Designing a nanobody against a YceI family protein

This site on a YceI family protein from Actinomycetota poses a mixed chemical problem. Methionines and other nonpolar residues share the surface with acidic side chains, lysine and stretches of loop backbone. A binder has to cover the greasy parts without stripping water from polar groups and leaving them unpaired.

The target sequence is: MSIEAGTHKLGPSNGSLQVKTGKEGAAAKMGHNLVLGVNSWEATVEGGDSPSISLTADPESVEVISGEGGAKPLSDKDKGEIKKSITKKVLGGSQITFRSTSVEDNGAQMLAKGDLSIAGKSNSVSVPLSVSGGKISGSLSLSQKDFAIKQFSTMMGALKVSDQVEVVFEGQV

The starting binder is a nanobody (VHH) with the sequence: DVQLQESGGGLVQAGGSLRLSCAASGSIDDFALVGWWRQAPGKEREFVARIINGDDTKLADSVKGRFTISIDSAENTLALQMNRLKPEDTAVYYCFAFRFFEYWGQGTQVTVSS

In silico complex, binder last:
Amino acid sequence: MSIEAGTHKLGPSNGSLQVKTGKEGAAAKMGHNLVLGVNSWEATVEGGDSPSISLTADPESVEVISGEGGAKPLSDKDKGEIKKSITKKVLGGSQITFRSTSVEDNGAQMLAKGDLSIAGKSNSVSVPLSVSGGKISGSLSLSQKDFAIKQFSTMMGALKVSDQVEVVFEGQV
Amino acid sequence: DVQLQESGGGLVQAGGSLRLSCAASGSIDDFALVGWWRQAPGKEREFVARIINGDDTKLADSVKGRFTISIDSAENTLALQMNRLKPEDTAVYYCFAFRFFEYWGQGTQVTVSS
């Protein structure tokens, strides 16, 4: 499978970019698994013989879509407070970026390698991609620690946001 | 943005009683968990009592049978009734609330003399 030749522009109008968080600890039942959406982002995907991917996302555009579990369901007010905490205390003002260094087809799937910057820290990552029927998609498990992001911890350590978070994206190419 | 304020602490003789109160700036019924922790000099903060969702009550073993935790929805307060106080109950008592973030009061001193 391969990406059609040409430049493909992706964003919220023809794709989605989400982050899924987990919970852990002795009081994990009190916490929520969150699905976060990124509402302002742009990716450029170059297809053909020398494919490439770049992405920019606005950290201020993160919104809480839903929360599973917990002792109380999330209200819209709760989602607003969680957004403030994430954008101000975790992400800061640094733009989120990805820039591929290679995009290769390894027979079973495509693999994008590149530099991911979050909260002012950069790391090399590998992102498995699926390309089928004009759709590109993938998921990546990230360690918050690798970006110097400390696990959110509450209830004197009894409830934490898991260090691993899942980034899930898709778009039309 | 949530503020918690304790009151009712003080000096009491062993065997006596005190009632602590915690006022919240928002509705106390909106929290998933409310409770009391305490910290004696030189020790870590320790659990005393809590209520989950208004009806699931737990107390530390060291205070069972002597302390009662309750919510007064009309007054919008969390209360801790402390009976048969012992010198080892001497501590700063903190009101605690949790919904998605934790909130602590500033604490109120309870001193139990022999």

All structures and binding verdicts here come from computation, not experiment. Residues are numbered sequentially along each chain, not by an antibody scheme. Each round mutates the parent sequence, meaning the best design so far, and is judged against it.

At the start, the binder's CDR3 loop supplies much of the interface, through F96, F98, R99, F100, F101 and E102. CDR1 and CDR2 meet the target around its M30, A71 and K72.

Round 1. F98→L in CDR3 is predicted to be helpful. The phenylalanine rests against target M30, T154, M155 and L159, and leucine keeps all but L159. Elsewhere, binder R45 reaches target M156 and binder F100 reaches target F152, while binder E102 loses a hydrogen bond to target T154. A smaller side chain that is still nonpolar may let its neighbors settle more closely. This variant becomes the parent sequence.

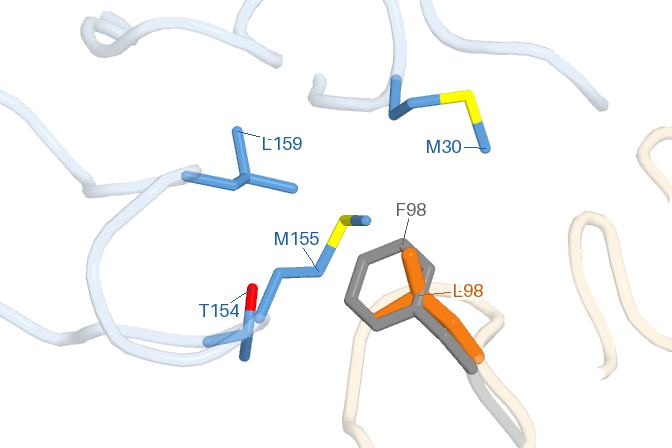
F98→L beside target M30, T154, M155 and L159, with the old side chain gray, the new one orange and target residues blue. The close-ups each come from a single predicted structure, whose polar contacts are dashed; the text counts only contacts that most of the models share.

Round 2. F96→V with F100→K, both in CDR3, is computed to be strongly unfavorable. In the parent sequence, F96 lies against target M155, and F100 sits among target L34, L74, I82 and F152. The variant has no reliably modelled binding position. Burying a charge in that nonpolar pocket is a plausible cost, though the smaller residue at 96 may also matter. Neither mutation is kept.

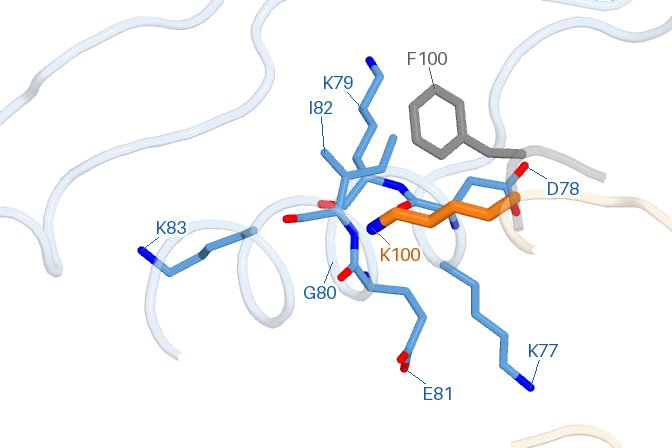
F100→K, laid onto the parent's pose, with target residues K77 through K83.

Round 3. R99→E with F101→R in CDR3 gives a far poorer predicted binder. R99 forms a salt bridge with target D78, while F101 covers target E81, I82, S85 and F152. The variant cannot be placed with confidence, so the explanation is an inference: glutamate would repel target D78, and arginine would put a charge where a ring packs. The parent sequence stays.

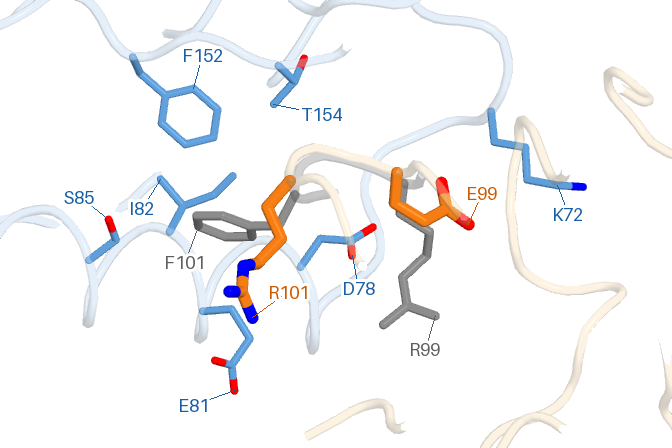
R99→E and F101→R, laid onto the parent's pose, near target K72, D78, E81, I82 and F152.

Round 4. F100→D with F101→L is expected to hurt badly. Both original rings touch target I82 and F152, and without them no trustworthy arrangement of the complex emerges. Aspartate is costly to remove from water and leucine offers less surface than phenylalanine, so either could contribute. Both mutations are dropped.

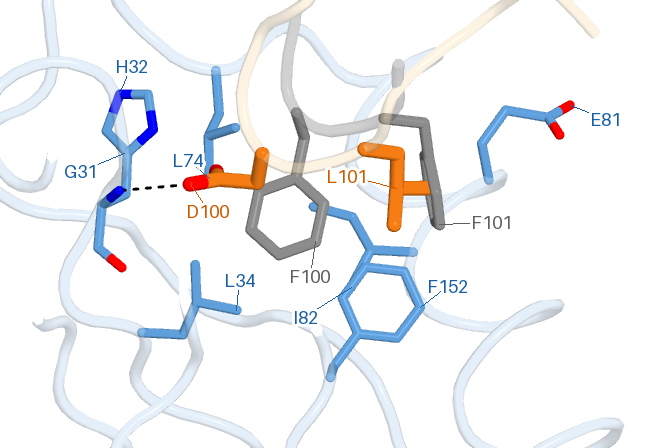
F100→D and F101→L with target H32, L34, L74, E81, I82 and F152.

Round 5. D29→S with A32→V in CDR1 is predicted to be very harmful. D29 only grazes target K72, whereas S29 makes a backbone hydrogen bond to it. V32 keeps alanine's contact with target K72 and adds target M30 and A71. However, binder L98 loses target M30, and framework W104 loses target M156. The local gains may come at the price of shifting the rest of the binder, and the pair is discarded.

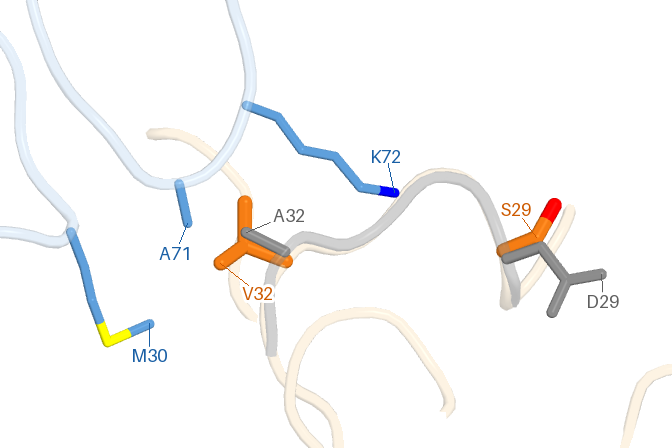
D29→S and A32→V beside target M30, A71 and K72.

Round 6. D30→W in CDR1 with F96→D in CDR3 is computed to be highly unfavorable. D30 has only marginal contact with target K72, while F96 leans on target M155. The variant's placement is too uncertain to read new contacts. A carboxylate is probably a poor partner for methionine, but the bulky tryptophan could also interfere. The parent sequence is unchanged.

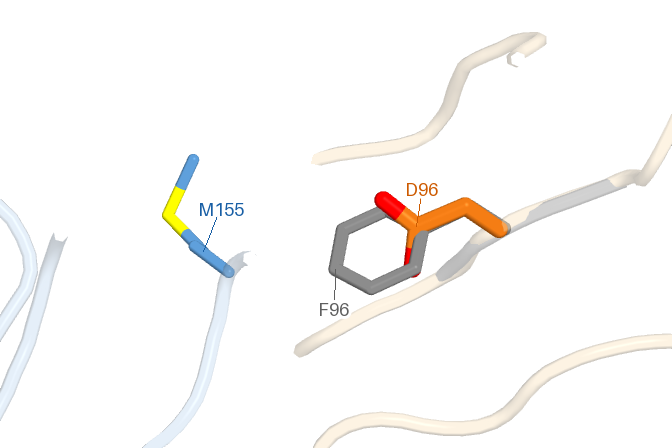
F96→D, laid onto the parent's pose, next to target M155.

Round 7. L33→V in CDR1 with F100→M in CDR3 makes a poorer predicted binder. Valine, like leucine, touches target M30, although binder L98 loses that contact. M100 retains target L74 and I82 but trades L34 and F152 for H32 and D78. A flexible nonpolar chain seems only a partial substitute for the ring, though its effect cannot be separated from valine's. Neither is carried forward.

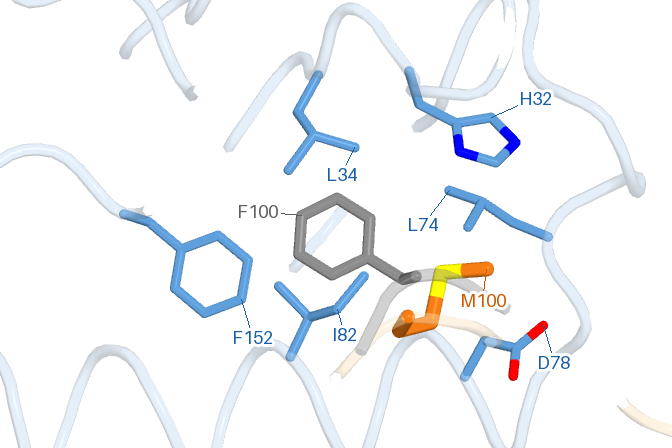
F100→M among target H32, L34, L74, D78, I82 and F152.

Round 8. F96→Y with F100→Y in CDR3 is computed to be favorable. Y96 still lies against target M155 and now hydrogen bonds to its backbone. Y100 preserves the contacts with target L34, L74, I82 and F152, and binder N53 in CDR2 gains a hydrogen bond to target K72. Tyrosine adds a hydroxyl without giving up the ring, which may explain the gain, although neither mutation is tested alone. Both enter the parent sequence.

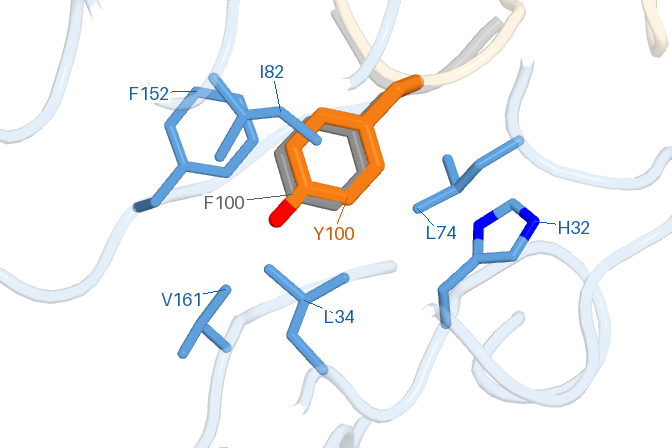
F100→Y among target H32, L34, L74, I82, F152 and V161.

Round 9. F101→Y is predicted to be harmful. The ring keeps target E81, I82 and F152 and gains a hydrogen bond to the E81 backbone, but loses S85. Binder Y103 also bonds to target E81, binder Y100 touches target D78, and binder R99 comes near the like charge of target K77. That repulsion, or the cost of accommodating the hydroxyl, may outweigh the new bonds. The parent sequence keeps F101.

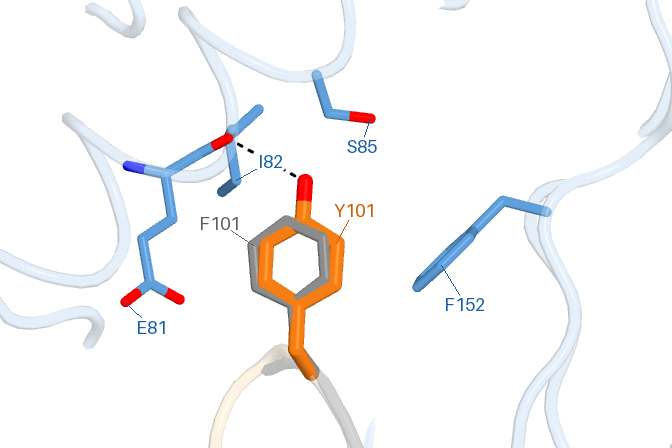
F101→Y against target E81, I82, S85 and F152.

Round 10. Y100→N yields a much poorer predicted binder. Asparagine hydrogen bonds to target D78 and E81 and still touches I82, but gives up L34, L74 and F152. Binder L33 gains target M155, while binder R45, L98 and F101 lose target M156, M30 and I82, respectively. This single mutation suggests that polar bonds at the rim cannot replace a filled pocket. Y100 stays.

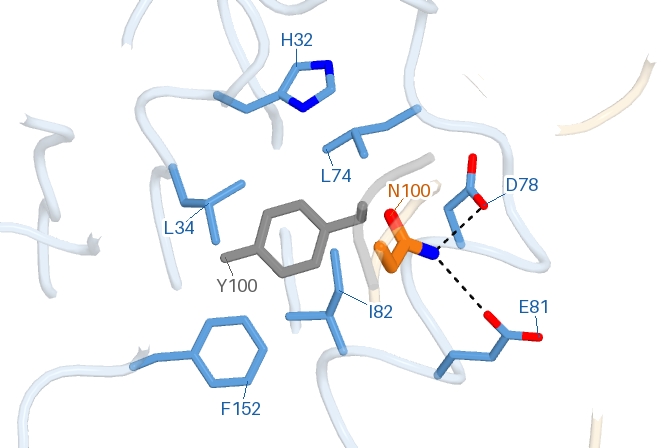
Y100→N with target L34, L74, D78, E81, I82 and F152.

Round 11. L33→F in CDR1 with Y100→L in CDR3 is expected to hurt greatly. F33 keeps target M30 and adds M155. L100 touches only target D78 and I82, losing tyrosine's reach to L34, L74 and F152. Binder L98 also loses target M30, and binder F101 loses target I82. Leucine is nonpolar but probably too short here, though F33 may share the blame. The pair is set aside.

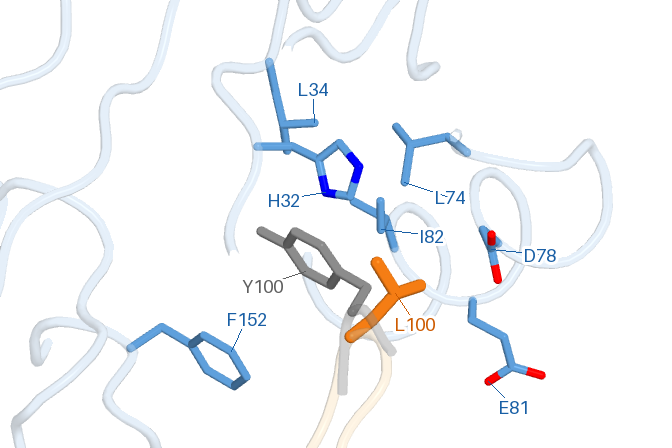
Y100→L with target L34, L74, D78, E81, I82 and F152.

Round 12. Y96→F with F101→L is predicted to be severely harmful. F96 still touches target M155 but lacks the hydroxyl that bonds to its backbone. L101 meets the same target residues as the ring it replaces, so its contacts alone reveal no defect. Elsewhere, binder N53, L98 and Y100 lose their links to target K72, T154 and L74, respectively, suggesting a generally looser fit. The parent sequence stands.

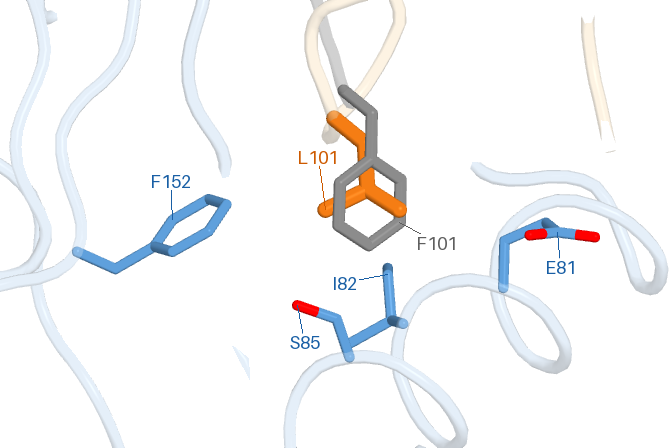
F101→L against target E81, I82, S85 and F152.

Round 13. R99→K with E102→D in CDR3 gives a better predicted binder. R99 pairs with target D78 but sits near the positive target K72. Lysine keeps the salt bridge, lies along K72 and hydrogen bonds to the target P73 backbone. D102, like glutamate, touches target T154 and bonds to the M155 backbone. Binder F31 gains a backbone hydrogen bond to target K72 as binder N53 loses its bond there, and binder A32 reaches target A71. Since both charges are preserved, the joint benefit probably comes from geometry. Both mutations join the parent sequence.

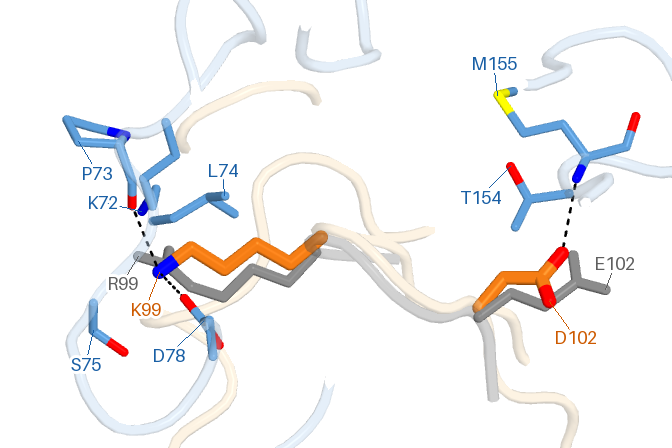
R99→K and E102→D with target K72, P73, D78, T154 and M155.

Round 14. L33→Y with Y100→L is computed to be very unfavorable. Y33 adds target M155 to its M30 contact. Where Y100 touches target H32, L34, L74, I82 and F152, leucine retains only I82. Binder W37 and N53 gain contacts, but binder F31, A32 and I52 lose theirs with target K72, A71 and M30. An underfilled pocket is again a likely cause, again entangled with a larger residue at 33. Neither mutation is retained.

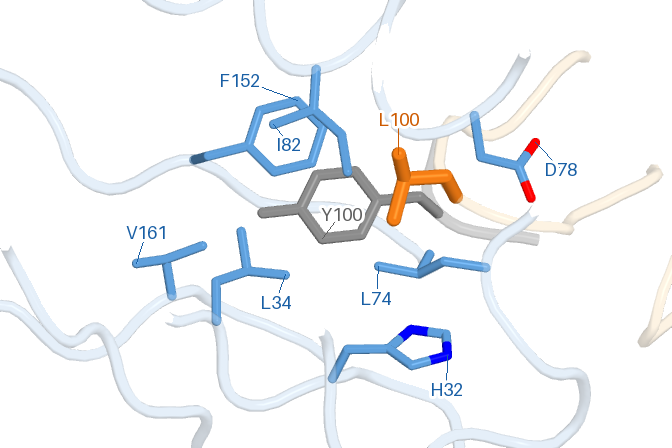
Y100→L among target H32, L34, L74, I82, F152 and V161.

Round 15. Y100→S with F101→L is expected to hurt substantially. Of tyrosine's partners, serine keeps only target I82, while L101 retains target E81, I82, S85 and F152. Binder D1 gains a backbone hydrogen bond to target E81, but binder F31 and N53 lose their bonds to target K72 and A71. Removing both rings plausibly leaves CDR3 too little bulk to seat the binder. The parent sequence remains as it is.

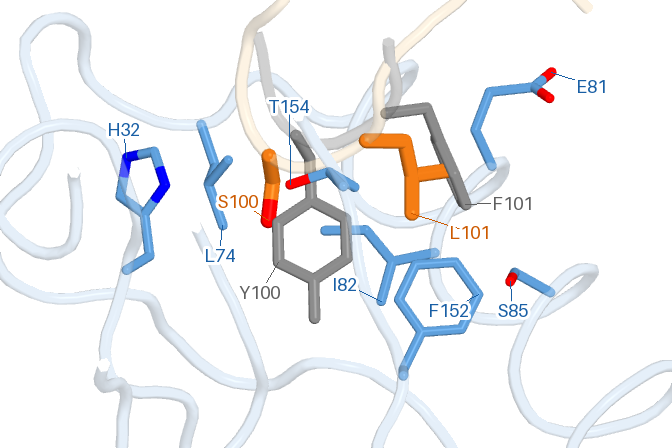
Y100→S and F101→L with target H32, L74, E81, I82, S85 and F152.

The best design is the one from round 13, which carries F96→Y, F98→L, R99→K, F100→Y and E102→D. It is a far better predicted binder than the start, and its interface is modelled with confidence.

Its sequence is: DVQLQESGGGLVQAGGSLRLSCAASGSIDDFALVGWWRQAPGKEREFVARIINGDDTKLADSVKGRFTISIDSAENTLALQMNRLKPEDTAVYYCYALKYFDYWGQGTQVTVSS

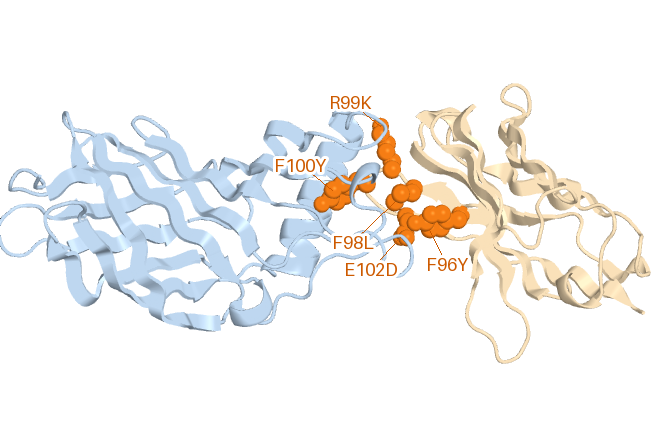
The whole final complex, with the target pale blue, the binder pale orange and the side chains that differ from the start as orange spheres.

For this target, the predictions favor an interface built around adjacent aromatic rings in CDR3. Binder position 100 suits tyrosine or phenylalanine, which spans the pocket formed by target L34, L74, I82 and F152. Position 101 suits phenylalanine, and even an added hydroxyl is computed to be unfavorable. Beside the target's methionines, leucine is preferred to phenylalanine at binder 98, and the best design has a tyrosine at 96 that both packs and hydrogen bonds. It also places lysine at 99 opposite target D78 and aspartate at 102 against the target M155 backbone, choices supported only as a pair.

The predictions disfavor variants that put charged or smaller side chains in place of the rings at binder 96, 100 and 101. Variants that reverse the charge at 99 or alter CDR1 also fare poorly, although each carries more than one mutation. Extra hydrogen bonds are expected to help most when the nonpolar packing around them is preserved.